Designing a nanobody against ribosomal protein uL24

The surface covered by this binder is a patch of strands and neighbouring loops on large ribosomal subunit protein uL24 from a Marinimicrobia bacterium. The binder is a 120-residue nanobody, which meets it with both CDR loops and framework residues.

Target sequence: MNKIKREDTVMVLAGSYKGESGRVVKIIKEKNRAIVEGINKAKKHIRPTQDNPQGGIIEKELSINLSNLGLMNKGKLVKVGFGIDKDGKRYRINKKNGNKID

Starting binder: QVQLQESGGGSVQAGGSLRLSCVASGSSFTILSTDWYRQAPGKQRELVAGIRSNGRTRYGDFVKGRFTISRDNAKNTVYLQMDSLKPEDTAVYYCAATVRDSSGEYSLYWGHGTQVTVSS

Modelled complex:
Amino acid sequence: MNKIKREDTVMVLAGSYKGESGRVVKIIKEKNRAIVEGINKAKKHIRPTQDNPQGGIIEKELSINLSNLGLMNKGKLVKVGFGIDKDGKRYRINKKNGNKID
Amino acid sequence: QVQLQESGGGSVQAGGSLRLSCVASGSSFTILSTDWYRQAPGKQRELVAGIRSNGRTRYGDFVKGRFTISRDNAKNTVYLQMDSLKPEDTAVYYCAATVRDSSGEYSLYWGHGTQVTVSS
């Protein structure tokens, strides 16, 4: 079970985007990265081709390392822990106070 | 503590313009970024625009140059100029601010929202 999931609100803790927040759009588990709405956008020059003869410039969110992201819960940056319910399923908790995040 | 108050919403015809304002008030905080989000009924809240303390801006893909975010540091106010409005822009628009307090703690504050209605 991951500390950060799709649809979480996260904040960038390090690097060029430090202090920005956004919604997690996609988790890329195999690379330990995520795509976050509105963060790490890069302009990409698309060369003219037969399928797209005009080309142009597009913006695309590039992934960002999960280690640079912190979970925001109820407006606060939290340290994520895990609990186990009576059915043996794991759920996320705020480590500082023990409250469920989900 | 930070409080955010949105204003400038209202009803306009398609093709019209509105300017939203977000005023931040409170004590002992540093604003790192201020963002506008919107949410239409039954839809997910989505990023409209954001501006960082260093002046760098970002926009949601649907904006396509129609909206401009700006800031007046003297008034602690962030503006969203919305031009070429479409019925699809109808939503409640929320201001959100990422702040760092004097202890270095990060917090995200939200305003109450302002309604924007665009009629065809």

Every structure here is computed, and every verdict on binding comes from a prediction rather than a measurement. Numbering runs sequentially along each chain, without an antibody scheme. Each mutant changes the binder and is compared with the working design, the best so far, which stays the same unless a mutation is explicitly kept.

1. Q: After Y106N, is the binder predicted to hold the target more or less avidly? A: Far less avidly. In CDR3, the ring of Y106 lies against the target's M11. With asparagine there, no reliable binding arrangement emerges. A small, polar amide is probably a poor substitute for a broad ring beside a greasy methionine.

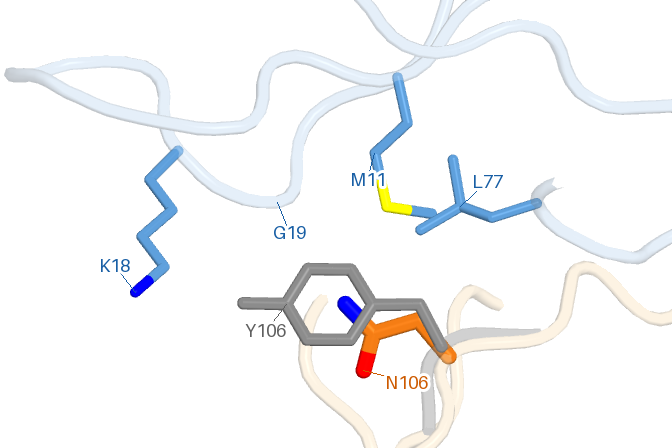
Y106N near the target's M11 and L77, with the old side chain gray, the new one orange and target residues blue. Each close-up shows one of several predicted models, with close polar atoms joined by dashes; the text counts only contacts that most of the models share.

2. Q: Does S107N help, hurt or leave binding alone in the model? A: It hurts. S107 in CDR3 only grazes the target's M72, G75 and K76. Asparagine makes a hydrogen bond to K76, and contacts appear elsewhere, including one from the binder's S33 to the backbone of target G19. These gains do not explain the decline.

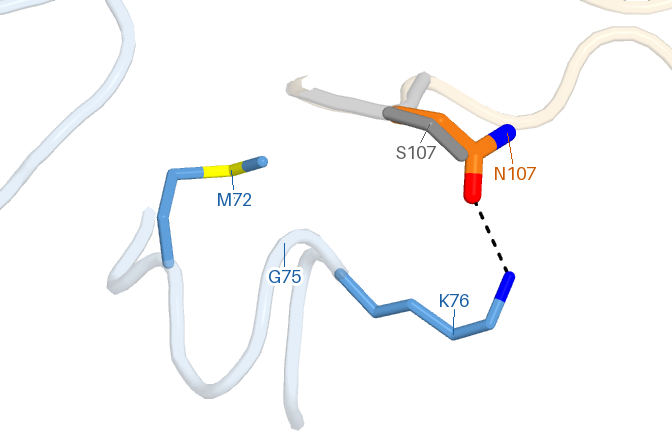
S107N beside the target's M72, G75 and K76.

3. Q: Would you expect S107T to destabilise the complex? A: Yes, it is predicted to be less stable. Threonine keeps serine's hydroxyl and adds a methyl group, and it both hydrogen-bonds to the target's K76 and rests against it. Again, more contact brings no benefit. The position may prefer a very small residue.

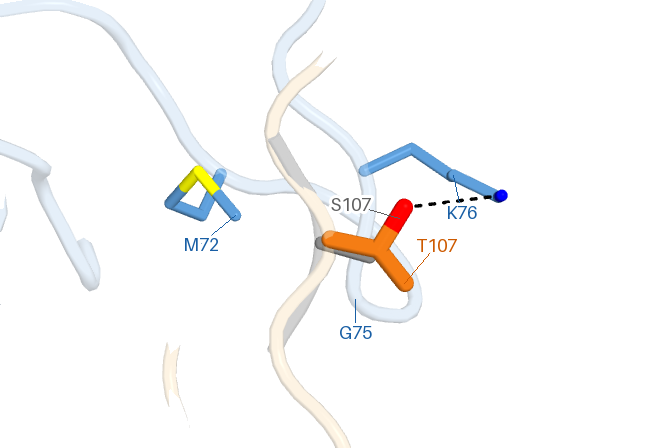
S107T with target residues M72, G75 and K76.

4. Q: Is L108T positive, negative or null for predicted affinity? A: Strongly negative. L108 in CDR3 forms a backbone-to-backbone hydrogen bond with the target's G75, and the threonine mutant cannot be placed on the target with confidence. Threonine has the same backbone groups, so the loss suggests that leucine's side chain matters too, perhaps by holding the loop in position.

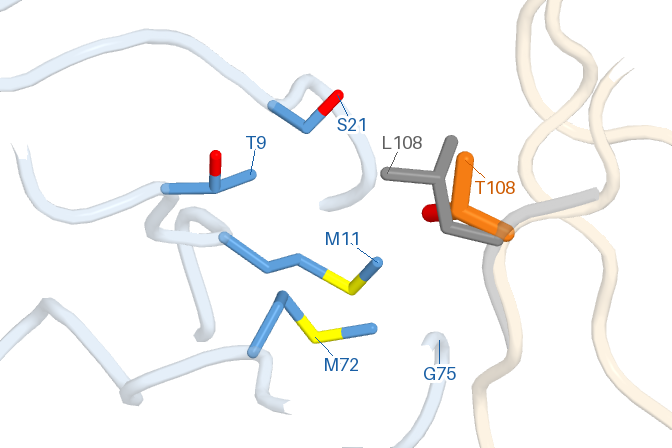
L108T laid onto the earlier design's pose, near the target's T9, M11, S21, M72 and G75.

5. Q: A colleague thinks R52N binds more poorly than the working design; does the prediction agree? A: No, it is predicted to bind more strongly. R52 in CDR2 makes a salt bridge with the target's E20 and a hydrogen bond to the backbone of S16. Asparagine keeps the S16 bond and stays against E20, trading the salt bridge for a hydrogen bond.

Nearby, the binder's S33, N54 and R56 gain contacts with target E20, S16 and Y17 respectively, and a like-charge approach between binder D61 and target E61 disappears. The shorter side chain may let its neighbours settle closer. R52N is kept in the working design.

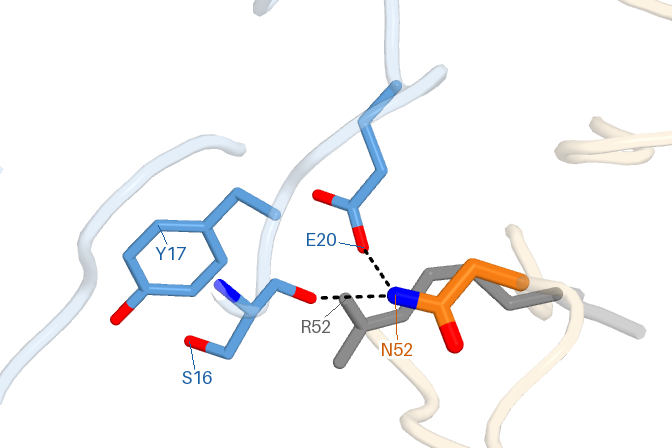
R52N among the target's S16, Y17 and E20.

6. Q: Does N54Y make the modelled binder stickier? A: No, it is about equally sticky. N54 in CDR2 hydrogen-bonds to the backbone of the target's S16, whereas tyrosine simply leans on that residue. Either the exchange is even or neither contact contributes much.

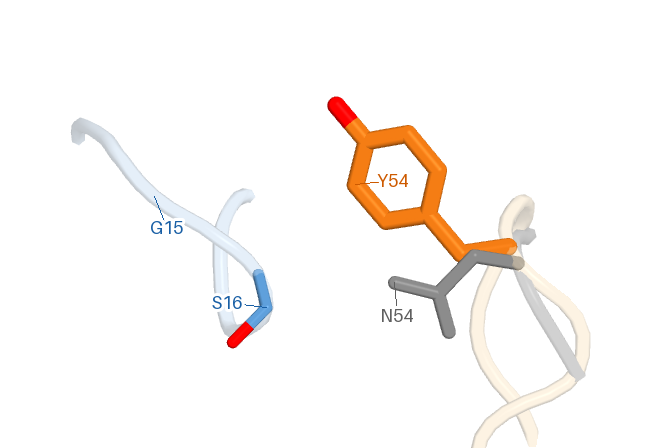
N54Y next to the target's G15 and S16.

7. Q: With D35Y, is binding expected to be more or less avid? A: Less avid. D35 in CDR1 hardly reaches the target's S21, while tyrosine presses against it and hydrogen-bonds to its backbone. However, the binder's N52 and N54 lose their bonds to target S16, and R58 no longer lies against E20. Despite new contacts from binder R56 and R58, the large ring seems to unsettle CDR2.

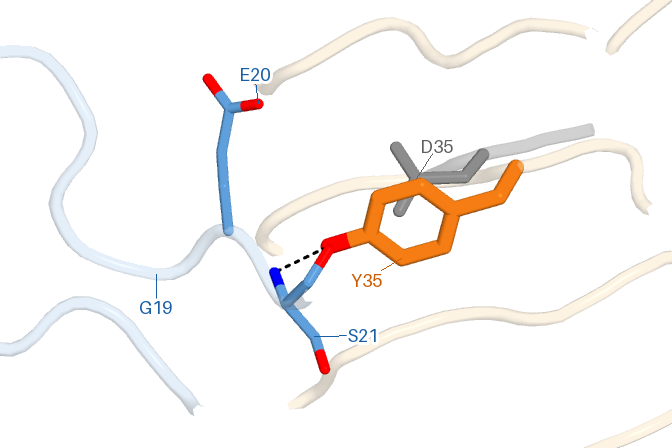
D35Y facing the target's G19, E20 and S21.

8. Q: Is S33Q predicted to help, hurt or be neutral? A: It hurts badly. Serine and glutamine at this CDR1 position both touch the target's E20. With glutamine, though, the binder's N52 loses its close fit against E20, and both N52 and N54 let go of the target's S16 backbone. The longer side chain probably crowds its neighbours out.

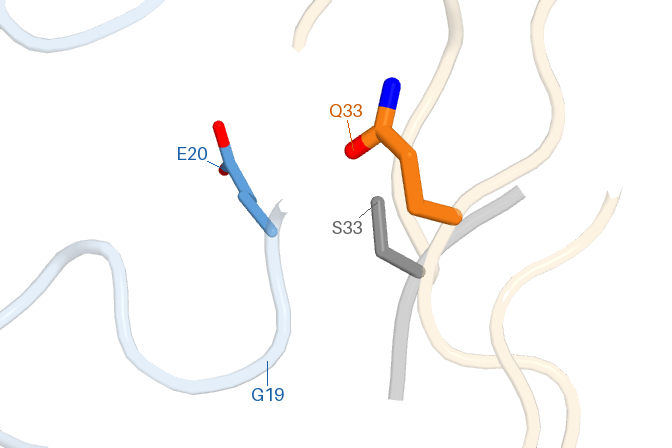
S33Q alongside the target's G19 and E20.

9. Q: Should T98V destabilise the modelled complex? A: No, the complex is predicted to be more stable. T98 in CDR3 sits against the target's M11 and G19 and hydrogen-bonds to the G19 backbone. Valine has nearly the same shape, with a methyl replacing the hydroxyl, and keeps the packing without the bond.

The binder's S33 now bonds to that backbone instead, giving up its contact with target E20. A plausible reading is that methionine gains a nonpolar neighbour while the backbone still has a polar partner. T98V joins R52N in the working design.

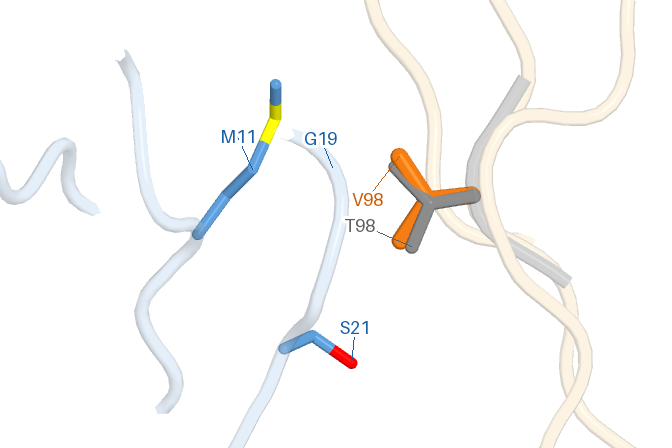
T98V near the target's M11, G19 and S21.

10. Q: How does L108E rate for computed affinity: positive, negative or null? A: Strongly negative. Glutamate retains the backbone bond to the target's G75 and adds a hydrogen bond to S21. But the framework loosens: binder Q44 loses target E7 and R23, and binder L47 loses its backbone bond to E37. Replacing leucine apparently shifts how the whole nanobody sits.

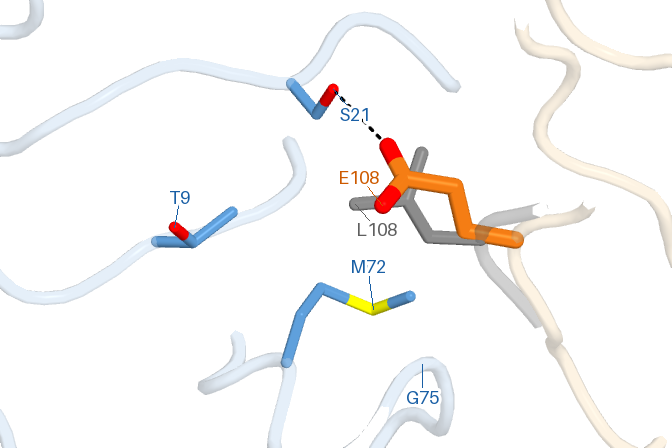
L108E with the target's T9, S21, M72 and G75.

11. Q: Is my colleague right to expect poorer binding from Y106S? A: Yes, predicted binding is far poorer. In the present working design, Y106 lies against the target's M11 and L77 and pairs its backbone with that of L77. Serine leaves the model without a dependable complex. It offers a hydroxyl, as tyrosine does, but no ring to cover these hydrophobic residues.

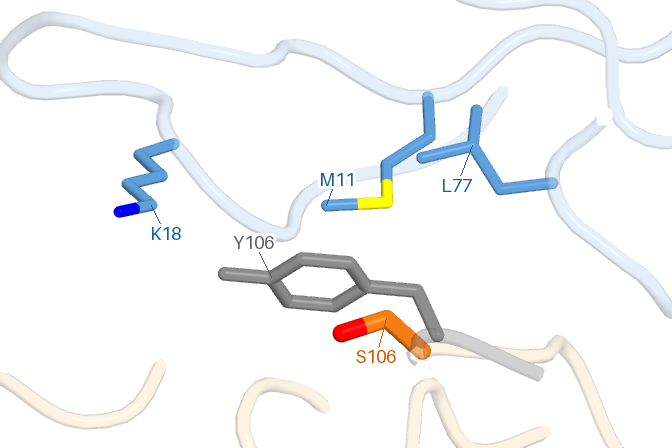
Y106S overlaid on the earlier design's pose, by the target's M11, K18 and L77.

12. Q: Is the binder predicted to be stickier with R58H? A: No, it is much less sticky. R58 in CDR2 forms a salt bridge with the target's E20, rests against E20 and G38, and hydrogen-bonds to the backbones of S21 and G38. The histidine mutant finds no convincing placement. Shorter and usually uncharged, histidine probably cannot span this network.

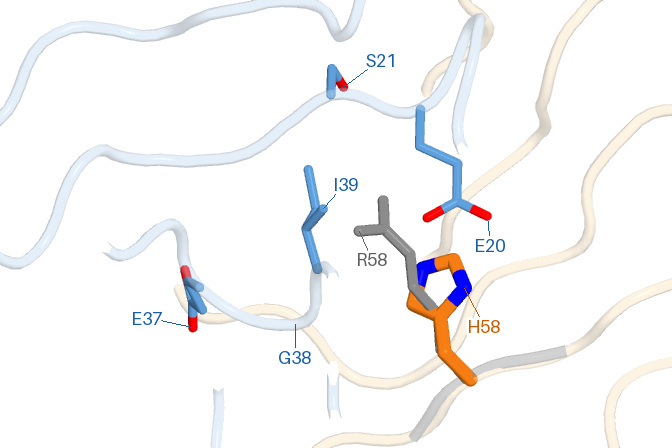
R58H set on the earlier design's pose, near the target's E20, S21 and G38.

13. Q: Does Y106Q give more or less avid binding in the model? A: Much less avid. Glutamine reaches farther than asparagine or serine, yet how this mutant would dock is just as uncertain. Length alone does not seem to replace tyrosine's flat face against the target's M11 and L77.

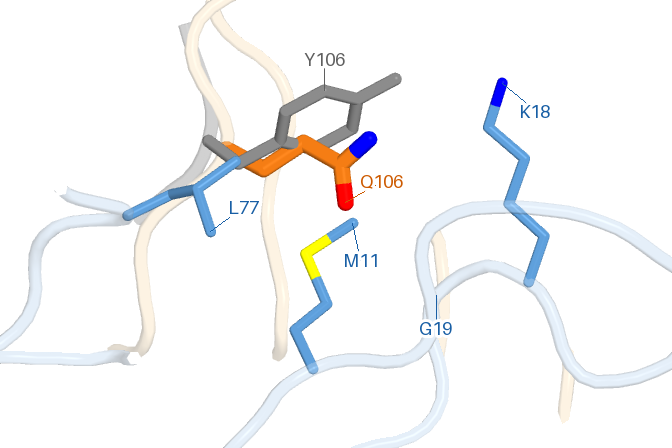
Y106Q placed on the earlier design's pose, with the target's M11, G19 and L77.

14. Q: Would you rate Y106F as helpful, harmful or neutral? A: Neutral, by prediction. Phenylalanine preserves the packing against the target's M11 and L77 and the backbone bond to L77, while binder S33 regains contact with target E20. Set beside the polar replacements, this suggests that the ring matters and its hydroxyl is dispensable. The working design retains tyrosine.

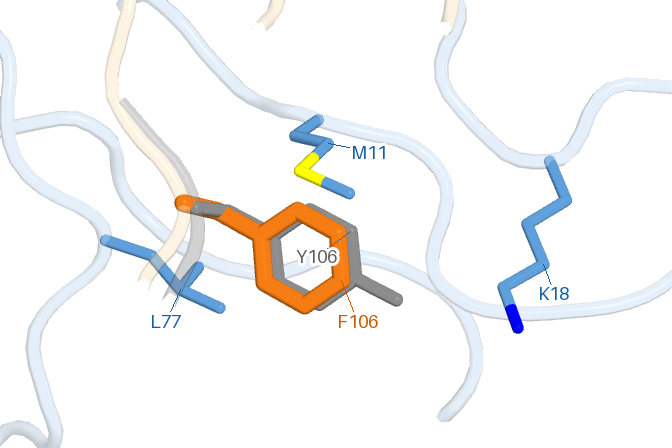
Y106F beside the target's M11, K18 and L77.

15. Q: Do you expect N52E to destabilise the complex? A: Yes, the predicted loss is large. N52 hydrogen-bonds to the target's E20, and with glutamate no trustworthy complex forms in the model. The mutation would put one negative charge beside another. Repulsion is a likely cause, since positive arginine and neutral asparagine both fit here.

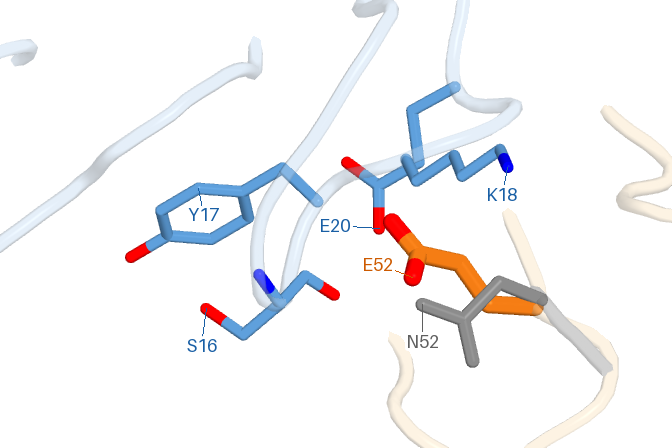
N52E superimposed on the earlier design's pose, near the target's S16, Y17 and E20.

16. Q: Is the expected effect of L108A on affinity positive, negative or null? A: Negative. Alanine keeps the backbone bond to the target's G75 but, like glutamate, loses the framework contacts with target E7, R23 and E37. It costs less than threonine or glutamate does, which suggests that both leucine's bulk and its nonpolar character count.

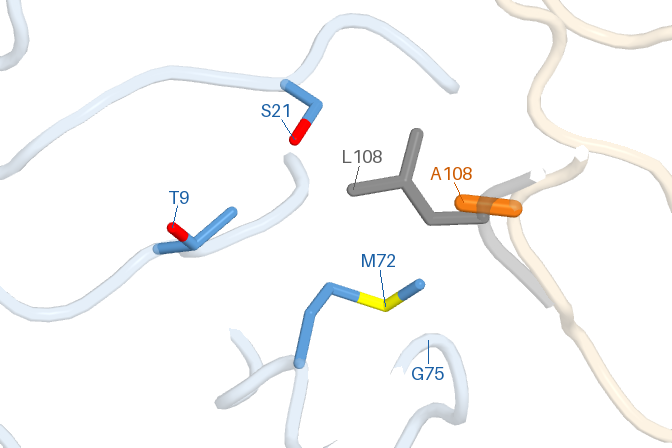
L108A near the target's T9, S21, M72 and G75.

17. Q: My colleague suspects that N54L weakens binding; does the model bear that out? A: No, predicted binding is comparable. In the current working design, N54 only brushes the target's S16, and leucine does the same. With tyrosine also tolerated, this position appears to lie at the rim of the interface.

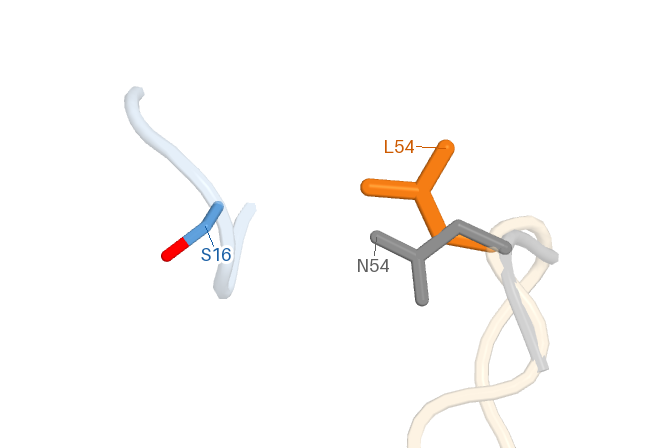
N54L next to the target's S16.

18. Q: Does S107D make for a stickier binder? A: No, it is predicted to be less sticky. S107 now hydrogen-bonds to the target's K76. Aspartate turns that into a salt bridge, and binder L108 settles against target G75. The contacts do not account for the loss, although every replacement tried here is larger than serine and fares worse.

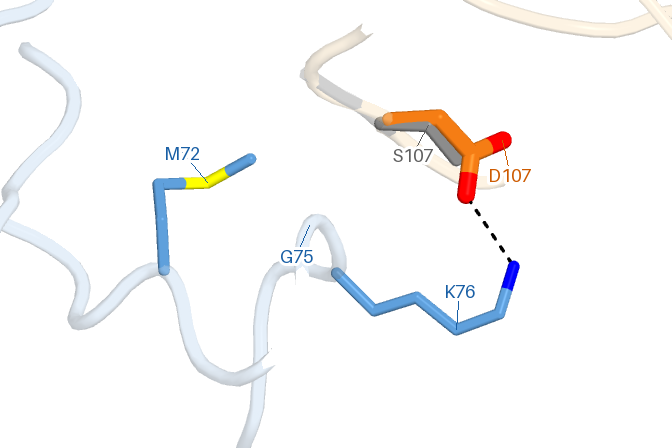
S107D with the target's M72, G75 and K76.

19. Q: After V98P, is predicted binding more or less avid? A: Far less avid. Proline touches the target's M11 and G19 just as valine does, but binder S33 loses its bond to the G19 backbone and binder S107 loses its bond to K76. Proline restricts the backbone and lacks an amide hydrogen, so it may distort the base of CDR3.

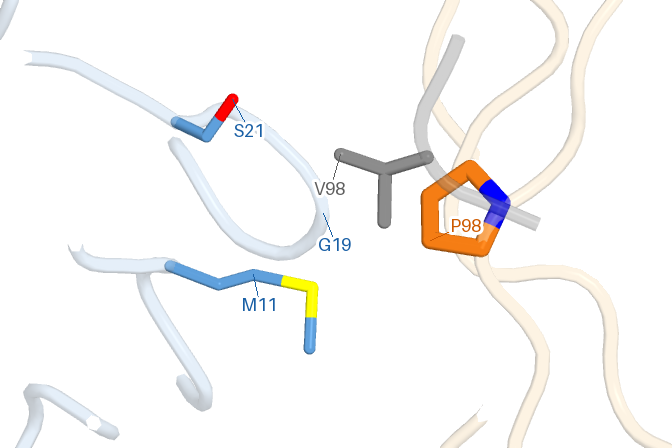
V98P by the target's M11, G19 and S21.

The best design overall carries R52N+T98V and is predicted to bind far better than the starting nanobody, with a confidently modelled interface.

Final binder: QVQLQESGGGSVQAGGSLRLSCVASGSSFTILSTDWYRQAPGKQRELVAGINSNGRTRYGDFVKGRFTISRDNAKNTVYLQMDSLKPEDTAVYYCAAVVRDSSGEYSLYWGHGTQVTVSS

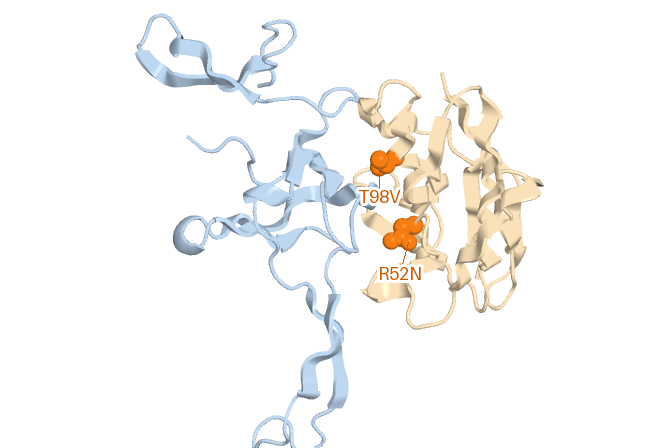
The whole final complex, with the target pale blue, the binder pale orange and the side chains that differ from the start as orange spheres.

What does this target want from a binder? At its hydrophobic M11 and L77, the predictions favor an aromatic ring at binder position 106, either tyrosine or phenylalanine, with valine at 98 beside M11. Around the target's E20, they favor the long, positive R58 and a compact, neutral asparagine at 52, with a small serine at 33 to meet the G19 backbone. Along target G75 and K76, they favor serine at binder position 107 and leucine at 108.

The final model also includes framework contacts from binder Q44, L47, Y59 and D61, and salt bridges from binder R56 to target E20 and binder E105 to target K96, though these residues are never mutated. Binder position 54 appears tolerant.

The predictions argue against polar, ringless residues at 106, a negative charge at 52, histidine at 58, proline at 98, added bulk at 33, 35 or 107, and smaller or polar residues at 108. Above all, they favor changes that preserve the surrounding fit, because an extra hydrogen bond or salt bridge often accompanies weaker predicted binding.